# Mutating a minibinder against a halobacterial output domain

The binder covered a surface of helices and loops on a halobacterial output domain-containing protein from Halobacteria. Valine, leucine and proline side chains made much of this surface nonpolar, with a tyrosine, a cysteine and several acidic residues nearby.

Target sequence: MNAPAPTRTHDPISVRVVTAVAEAAGTDPIDLEPPLYHSVDPEALDRLLCTGLDGQIRFEYRGYTVTVQGDGTVSVDGVTDTDSQ

Starting binder sequence: SEEEVRVAASRAVAHLYLLKGESEEEIEKILEEIIKKLSEKERKKVKKKVAERLERLKTDKEFRKILVYHIFLGEYKDDPEAMKRIKEILNQ

Modelled complex:
Amino acid sequence: MNAPAPTRTHDPISVRVVTAVAEAAGTDPIDLEPPLYHSVDPEALDRLLCTGLDGQIRFEYRGYTVTVQGDGTVSVDGVTDTDSQ
Amino acid sequence: SEEEVRVAASRAVAHLYLLKGESEEEIEKILEEIIKKLSEKERKKVKKKVAERLERLKTDKEFRKILVYHIFLGEYKDDPEAMKRIKEILNQ
């Protein structure tokens, strides 16, 4: 699995969450069930980060703990979407 | 703020393009209304980001599917016209 990381500055936060969780689960994002909106309102997530959130948002999705920082950094169980480890 | 407007415009563009089937020309007219209160510098930044988003919507099948399945489906599940488009996109 060596696909180049999508740039986080171009994708909505909600899309980056889906991509990061799909990577952690070892599946394609389009095969990831259930859809993200079952766990969090994706529009609200994208809007909240625009309002200058000082801190982070944390929620559970498909058994993973997802954390989104105020700067838009996404992590899944502590692994950020910009890490290549 | 420019960032708030950019996020709103990018979502509107995705909705109009994917679910309403609007032409790029019609989408640009709507974008101009969304950004009209921004400075010239801010308008140029939003237009650039929206153009990049629209290009990705046109060329990236996986991105379209992610948007409709994970992001739009819950909001539009009771809208039969939108659901028809969502199903078409998922079958691409």
């Amino acid at each position: 699995m060596n696909a180049p990381a999508p740039t986080r500055t171009h994708d909505p936060i909600s899309v980056r969450v889906v991509t990061a969780v799909a990577e952690a689960a070892g599946t394609d994002p389009i095969d990831l069930e259930p859809p993200l909106y079952h766990s969090v309102d994706p529009e609200a997530l994208d809007r909240l980060l625009c309002t200058g959130l000082d801190g982070q948002i944390r929620f559970e999705y498909r058994g993973y703990t997802v954390t989104v920082q105020g700067d838009g950094t996404v992590s899944v169980d502590g692994v950020t979407d910009t890490d290549s480890q | 703020s420019e960032e708030e407007v950019r996020v709103a415009a990018s979502r509107a563009v995705a909705h109009l393009y994917l679910l309403k089937g609007e032409s790029e020309e019609e989408i640009e007219k709507i974008l101009e209304e969304i950004i009209k209160k921004l400075s010239e510098k801010e308008r140029k930044k939003v237009k650039k980001k929206v153009a990049e988003r629209l290009e990705r919507l046109k060329t990236d099948k996986e991105f379209r599917k992610i948007l409709v399945y994970h992001i739009f489906l819950g909001e539009y599940k009771d809208d039969p016209e939108a659901m028809k488009r969502i199903k078409e996109i998922l079958n691409q």

The 92-residue binder laid helix 4 across target Val15, Val18 and the stretch from Pro29 to Tyr37. Helix 1 reached target Glu43 and Cys50, while helix 3 met target His10, Asp11 and Pro12. All structures and outcomes here were computed, and none was measured. Each variant was made from, and compared with, the best design up to that point, called the parent.

## 1. E3N/E4Y/H70Y

Predicted affinity decreased sharply with E3N/E4Y/H70Y. In the parent, His70 of helix 4 nestled among target Val18, Leu32, Pro35 and Leu36 and hydrogen-bonded to the backbones of Pro29, Leu36 and Tyr37. Binder Glu4 lay against target Cys50, which Glu3 only grazed. The variant could not be placed reliably. Tyrosine may have been too long for the histidine site, although the helix 1 mutations could also have contributed.

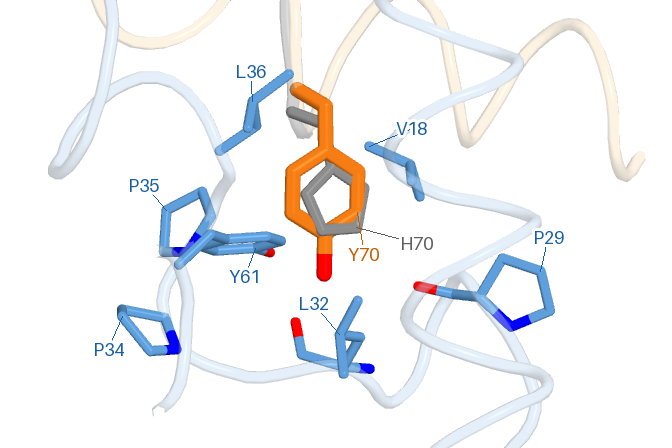
H70Y laid onto the parent's pose, with the old side chain gray, the new one orange and target residues, including Val18, Pro29 and Leu36, blue. Each close-up shows one of several predicted models, with close polar atoms joined by dashes; the discussion ignores those that don't recur across predictions.

## 2. G74E

G74E was strongly disfavored by the calculation. Gly74 in binder helix 4 had brushed target Tyr37. The glutamate found no lasting partner, and the backbone hydrogen bond between binder His70 and target Tyr37 disappeared. Glycine's lack of a side chain probably allowed a close approach here.

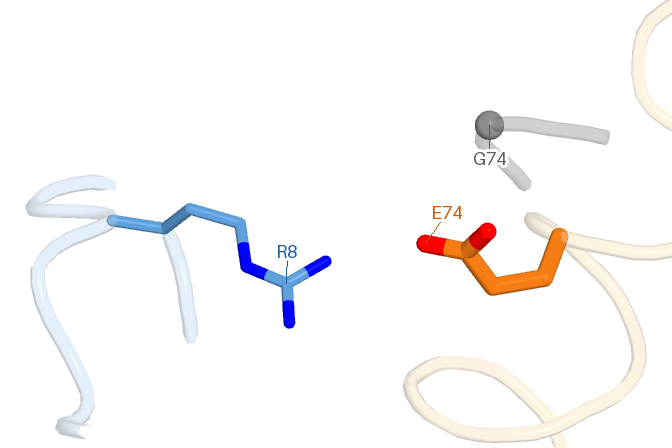
G74E with target Arg8, the parent laid onto the variant's pose.

## 3. R53Y/L67I/I71F

R53Y/L67I/I71F underperformed the parent in silico. In helix 3, Tyr53 still touched target Pro12 but lacked the arginine's hydrogen bond to the target His10 backbone. In helix 4, position 67 remained at the fringe of target Val15, while Phe71 added Val15 to the existing contacts with target Ser14 and Pro42.

Binder Tyr69 gained contacts with target Ile30 and Leu32, but binder Ile66 lost target Val18. This suggested a shift in helix 4 packing, though no single mutation could be blamed.

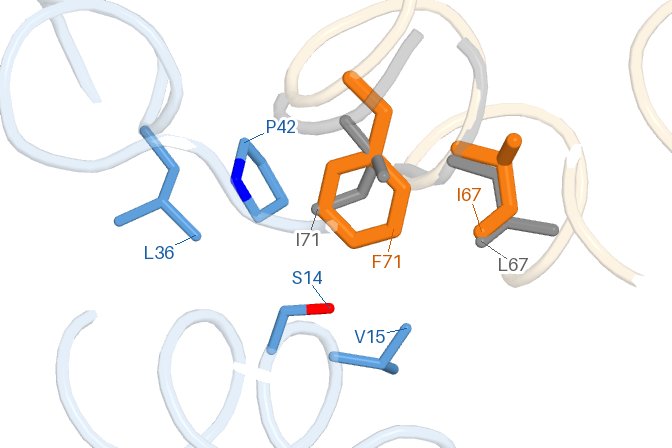
I71F and L67I with target Ser14, Val15, Leu36 and Pro42.

## 4. V7W

V7W was predicted to be tolerated, with no clear gain, and the parent stayed in place. Val7 in helix 1 had touched target Cys50, and the larger indole also reached target Glu43 and Asp46. Covering these carboxylates may have cost as much in lost hydration as the packing returned.

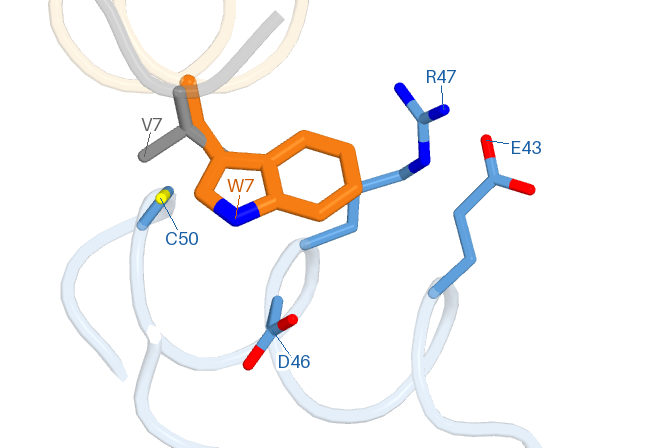
V7W with target Glu43, Asp46, Arg47 and Cys50.

## 5. E52D

E52D left predicted affinity essentially unchanged and was not kept. Glu52 in helix 3 had only skimmed target His10, and the shorter aspartate made no persistent contact. Keeping the charge while giving up a marginal contact apparently mattered little.

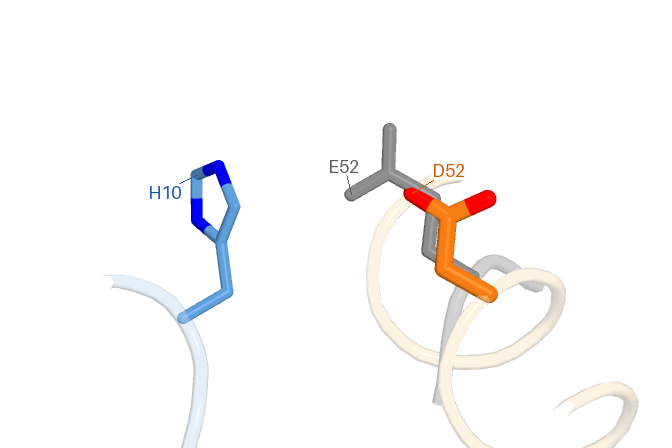
E52D with target His10.

## 6. R53K

Predicted affinity was lower with R53K. Binder Arg53 had rested on target Pro12 and hydrogen-bonded to the His10 backbone, whereas lysine kept only a faint contact with the proline. Since both are positive, the loss pointed to arginine's shape: its flat guanidinium offers a broader packing surface and a longer reach.

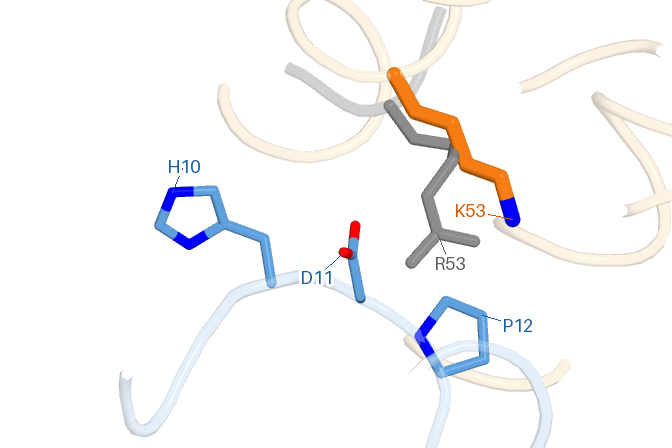
R53K with target His10, Asp11 and Pro12.

## 7. H70W

H70W was predicted to be severely damaging, and no dependable binding arrangement emerged. This mutation isolated binder position 70. The bulky indole probably could not fit between target Val18 and Leu36 while reproducing the backbone hydrogen bonds of the compact imidazole, which can both donate and accept.

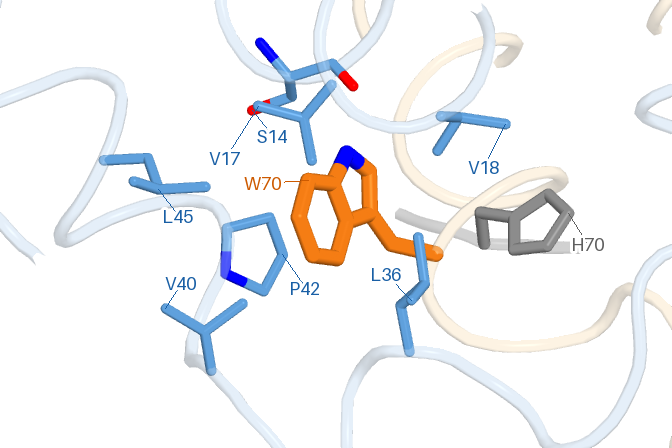
H70W with target Ser14, Val18, Leu36 and Pro42 among the residues drawn.

## 8. V7I/K61P/L67I

The calculation disfavored V7I/K61P/L67I. The contacts did not explain why: Ile7 still met target Cys50, Ile67 still grazed target Val15, and binder position 61 stayed off the interface. Proline and a β-branched isoleucine might have disturbed helix 4. L67I had also appeared in variant 3 but was never tested alone.

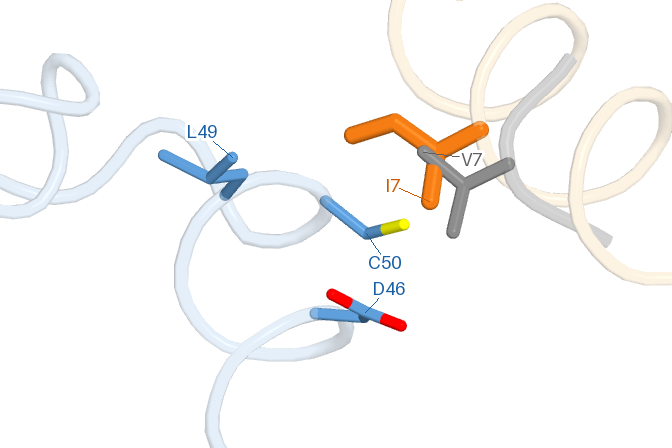
V7I with target Asp46, Leu49 and Cys50.

## 9. E4L/V7W/E62L

Predicted affinity increased with E4L/V7W/E62L, which became the parent. In helix 1, Glu4 and Val7 had both leaned on target Cys50. Now Trp7 spread over target Glu43, Asp46, Arg47 and Cys50, while Leu4 lightly touched Arg47, Cys50 and Thr51. In helix 4, Leu62 settled against target Pro29, where glutamate had merely brushed Ile30.

Because V7W alone had been neutral, the gain presumably required one or both leucines, perhaps together with the tryptophan. Removing negative charge near an acidic target may have helped. Binder Arg53 lost its hydrogen bond to target His10, so that bond appeared dispensable.

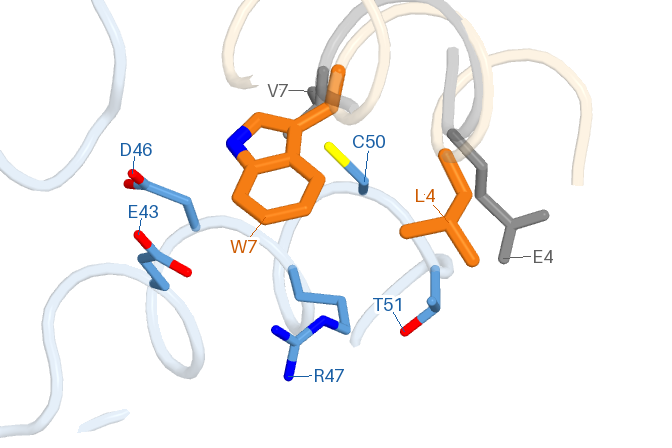
V7W and E4L with target Glu43, Asp46, Arg47, Cys50 and Thr51.

## 10. E75W

E75W underperformed its parent by a wide margin in silico. Glu75 in helix 4 had sat near the like charge of target Glu43, and tryptophan replaced this with packing against Pro42 and Glu43. Binder Arg53 regained its bond to target His10, and binder Leu67 engaged target Val15.

However, binder Arg11 no longer packed against target Glu43. The indole may have crowded that pair, although the contact changes hardly accounted for so large a drop.

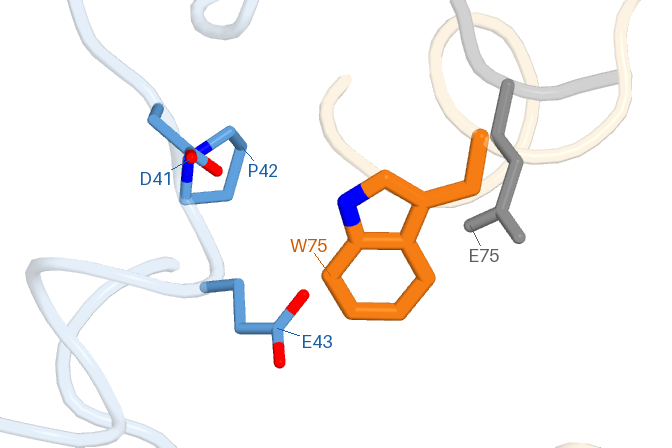
E75W with target Asp41, Pro42 and Glu43.

## 11. R56K/I66E/H70F

Predicted affinity was far lower for R56K/I66E/H70F, and its placement on the target was uncertain. In the parent, Arg56 formed a salt bridge with target Asp11 and lay against Arg8, while Ile66 covered target Val15, Val18 and Pro29. Glutamate would put a charge on that nonpolar patch, and phenylalanine lacks the hydrogen-bonding ring nitrogens of binder His70. Either could have been costly, but the three effects were not separated.

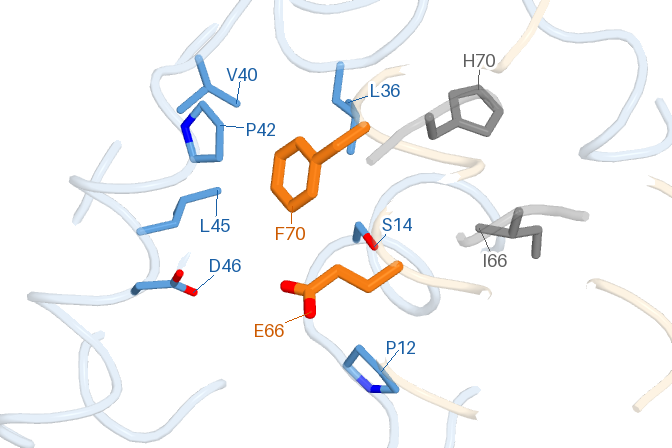
H70F and I66E with target residues including Pro12, Ser14, Leu36 and Pro42.

## 12. I27L

I27L was favored by the calculation and carried forward. Neither side chain at this helix 2 position made sustained contact with the target. Elsewhere, binder His15 gained a hydrogen bond to target Glu43, and binder Ile71 began to touch the same residue. Altered packing within the binder may have adjusted how helices 1 and 4 were presented.

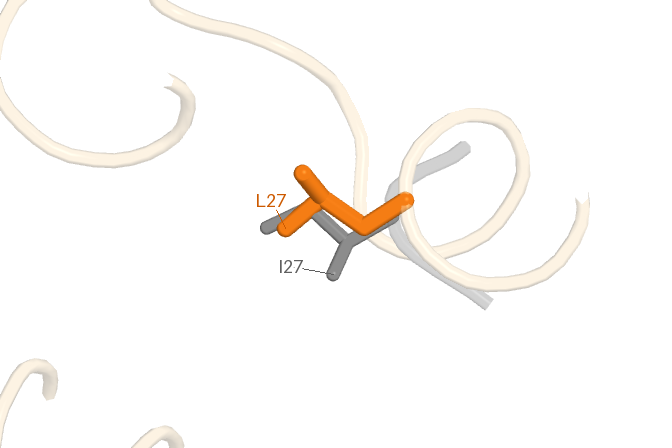
I27L, with no target residue near enough to be drawn.

## 13. E3L/L4V/R11K

E3L/L4V/R11K was predicted to be highly damaging. In the parent's helix 1, Glu3 rested on target Thr51 and Leu4 on Cys50. The new Leu3 only skimmed target Leu49 and Cys50, and Val4 lost steady contact.

Binder Lys11 preserved the salt bridge to target Glu43 but not arginine's packing, and binder His15 and Ile71 also lost their contacts with that glutamate. Together the mutations seemed to loosen this side of the interface.

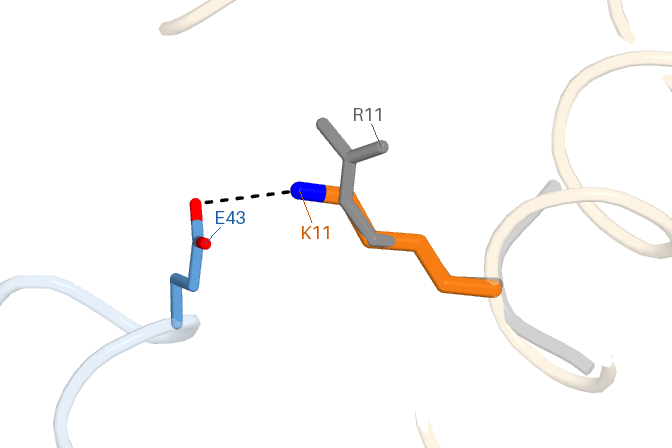
R11K with target Glu43.

## 14. R56H/I66F/Y69L

The calculation heavily disfavored R56H/I66F/Y69L and gave no trustworthy complex. A short, mostly neutral histidine was unlikely to keep the salt bridge from binder Arg56 to target Asp11, and phenylalanine may have overfilled the space between target Val15, Val18 and Pro29. Binder Tyr69 had lain against target Pro35 and hydrogen-bonded to the Leu32 backbone, a bond leucine's side chain cannot make. The share of each mutation remained unknown.

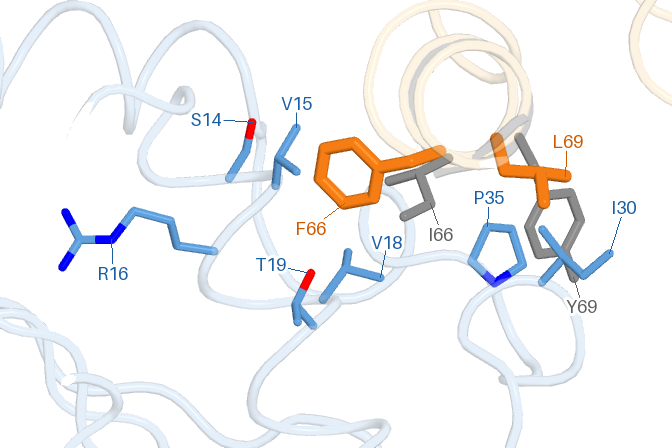
I66F and Y69L laid onto the parent's pose, with target residues including Val15, Val18, Ile30 and Pro35.

## 15. L73Y

Predicted affinity decreased with L73Y. Both leucine and tyrosine at this helix 4 position sat against target Tyr37, so the contacts left the result unexplained. The smaller aliphatic side chain may simply have fitted the ring better.

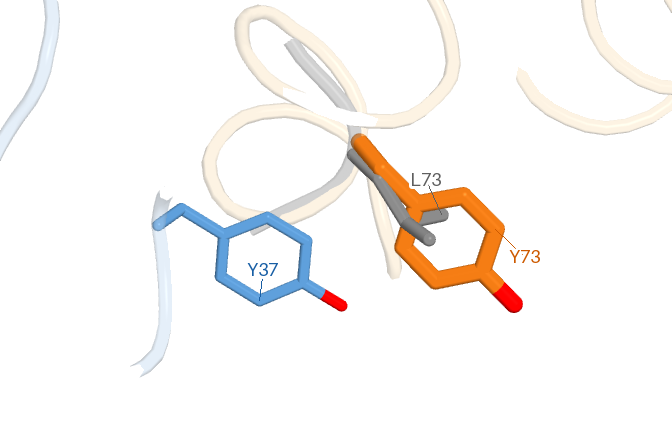
L73Y with target Tyr37.

## 16. S10Q

S10Q outperformed the parent in silico and was kept. Neither serine nor glutamine at this helix 1 position had a regular target partner. Binder Phe72 nevertheless gained contact with target Glu43, and binder Arg56 no longer sat close to the like charge of target Arg8. Glutamine suits helices better than serine does, so the benefit may have come through the binder's own structure.

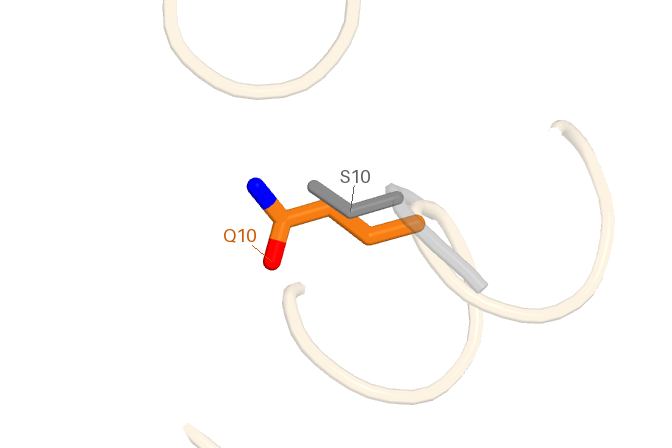
S10Q, with no target residue close enough to appear.

## The final design

Variant 16 was the best overall, carrying E4L/V7W/S10Q/I27L/E62L. Its predicted affinity was far higher than that of the starting binder, and its interface was modelled with confidence.

Final binder sequence: SEELVRWAAQRAVAHLYLLKGESEEELEKILEEIIKKLSEKERKKVKKKVAERLERLKTDKLFRKILVYHIFLGEYKDDPEAMKRIKEILNQ

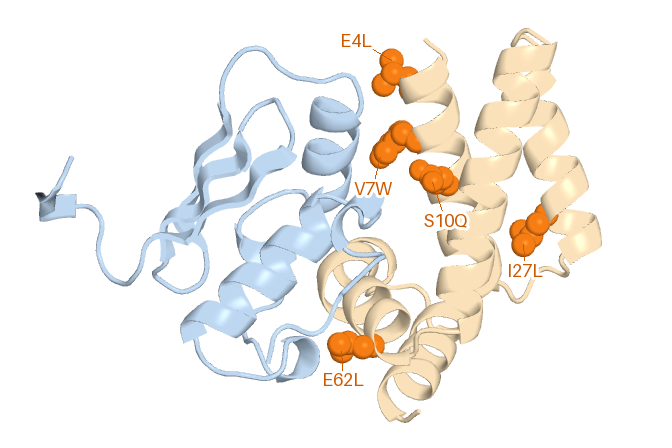
The whole final complex, with the target pale blue, the binder pale orange and side chains that differ from the start as orange spheres.

## What this target wants from a binder

The predictions favored a closely fitted helix 4, with a compact, hydrogen-bonding histidine at position 70. Around it, they favored keeping aliphatic Ile66, Ile71 and Leu73, aromatic Tyr69 against target Pro35, and glycine at 74. Single mutations supported the choices at 70, 73 and 74, while the other evidence came from combinations.

Target Glu43 formed another focus, surrounded by binder Trp7, Arg11, His15, Ile71 and Phe72. The preferred designs also kept Arg53 and Arg56 beside target Pro12 and Asp11, and combined Trp7 with leucines at 4 and 62. Binder Leu27 and Gln10 were each predicted to be advantageous from outside the interface.

The calculations argued against larger aromatics at binder position 70, glutamate at 74, tyrosine at 73, tryptophan at 75 and lysine at 53. Adding contacts or removing an apparent charge repulsion did not by itself ensure higher predicted affinity.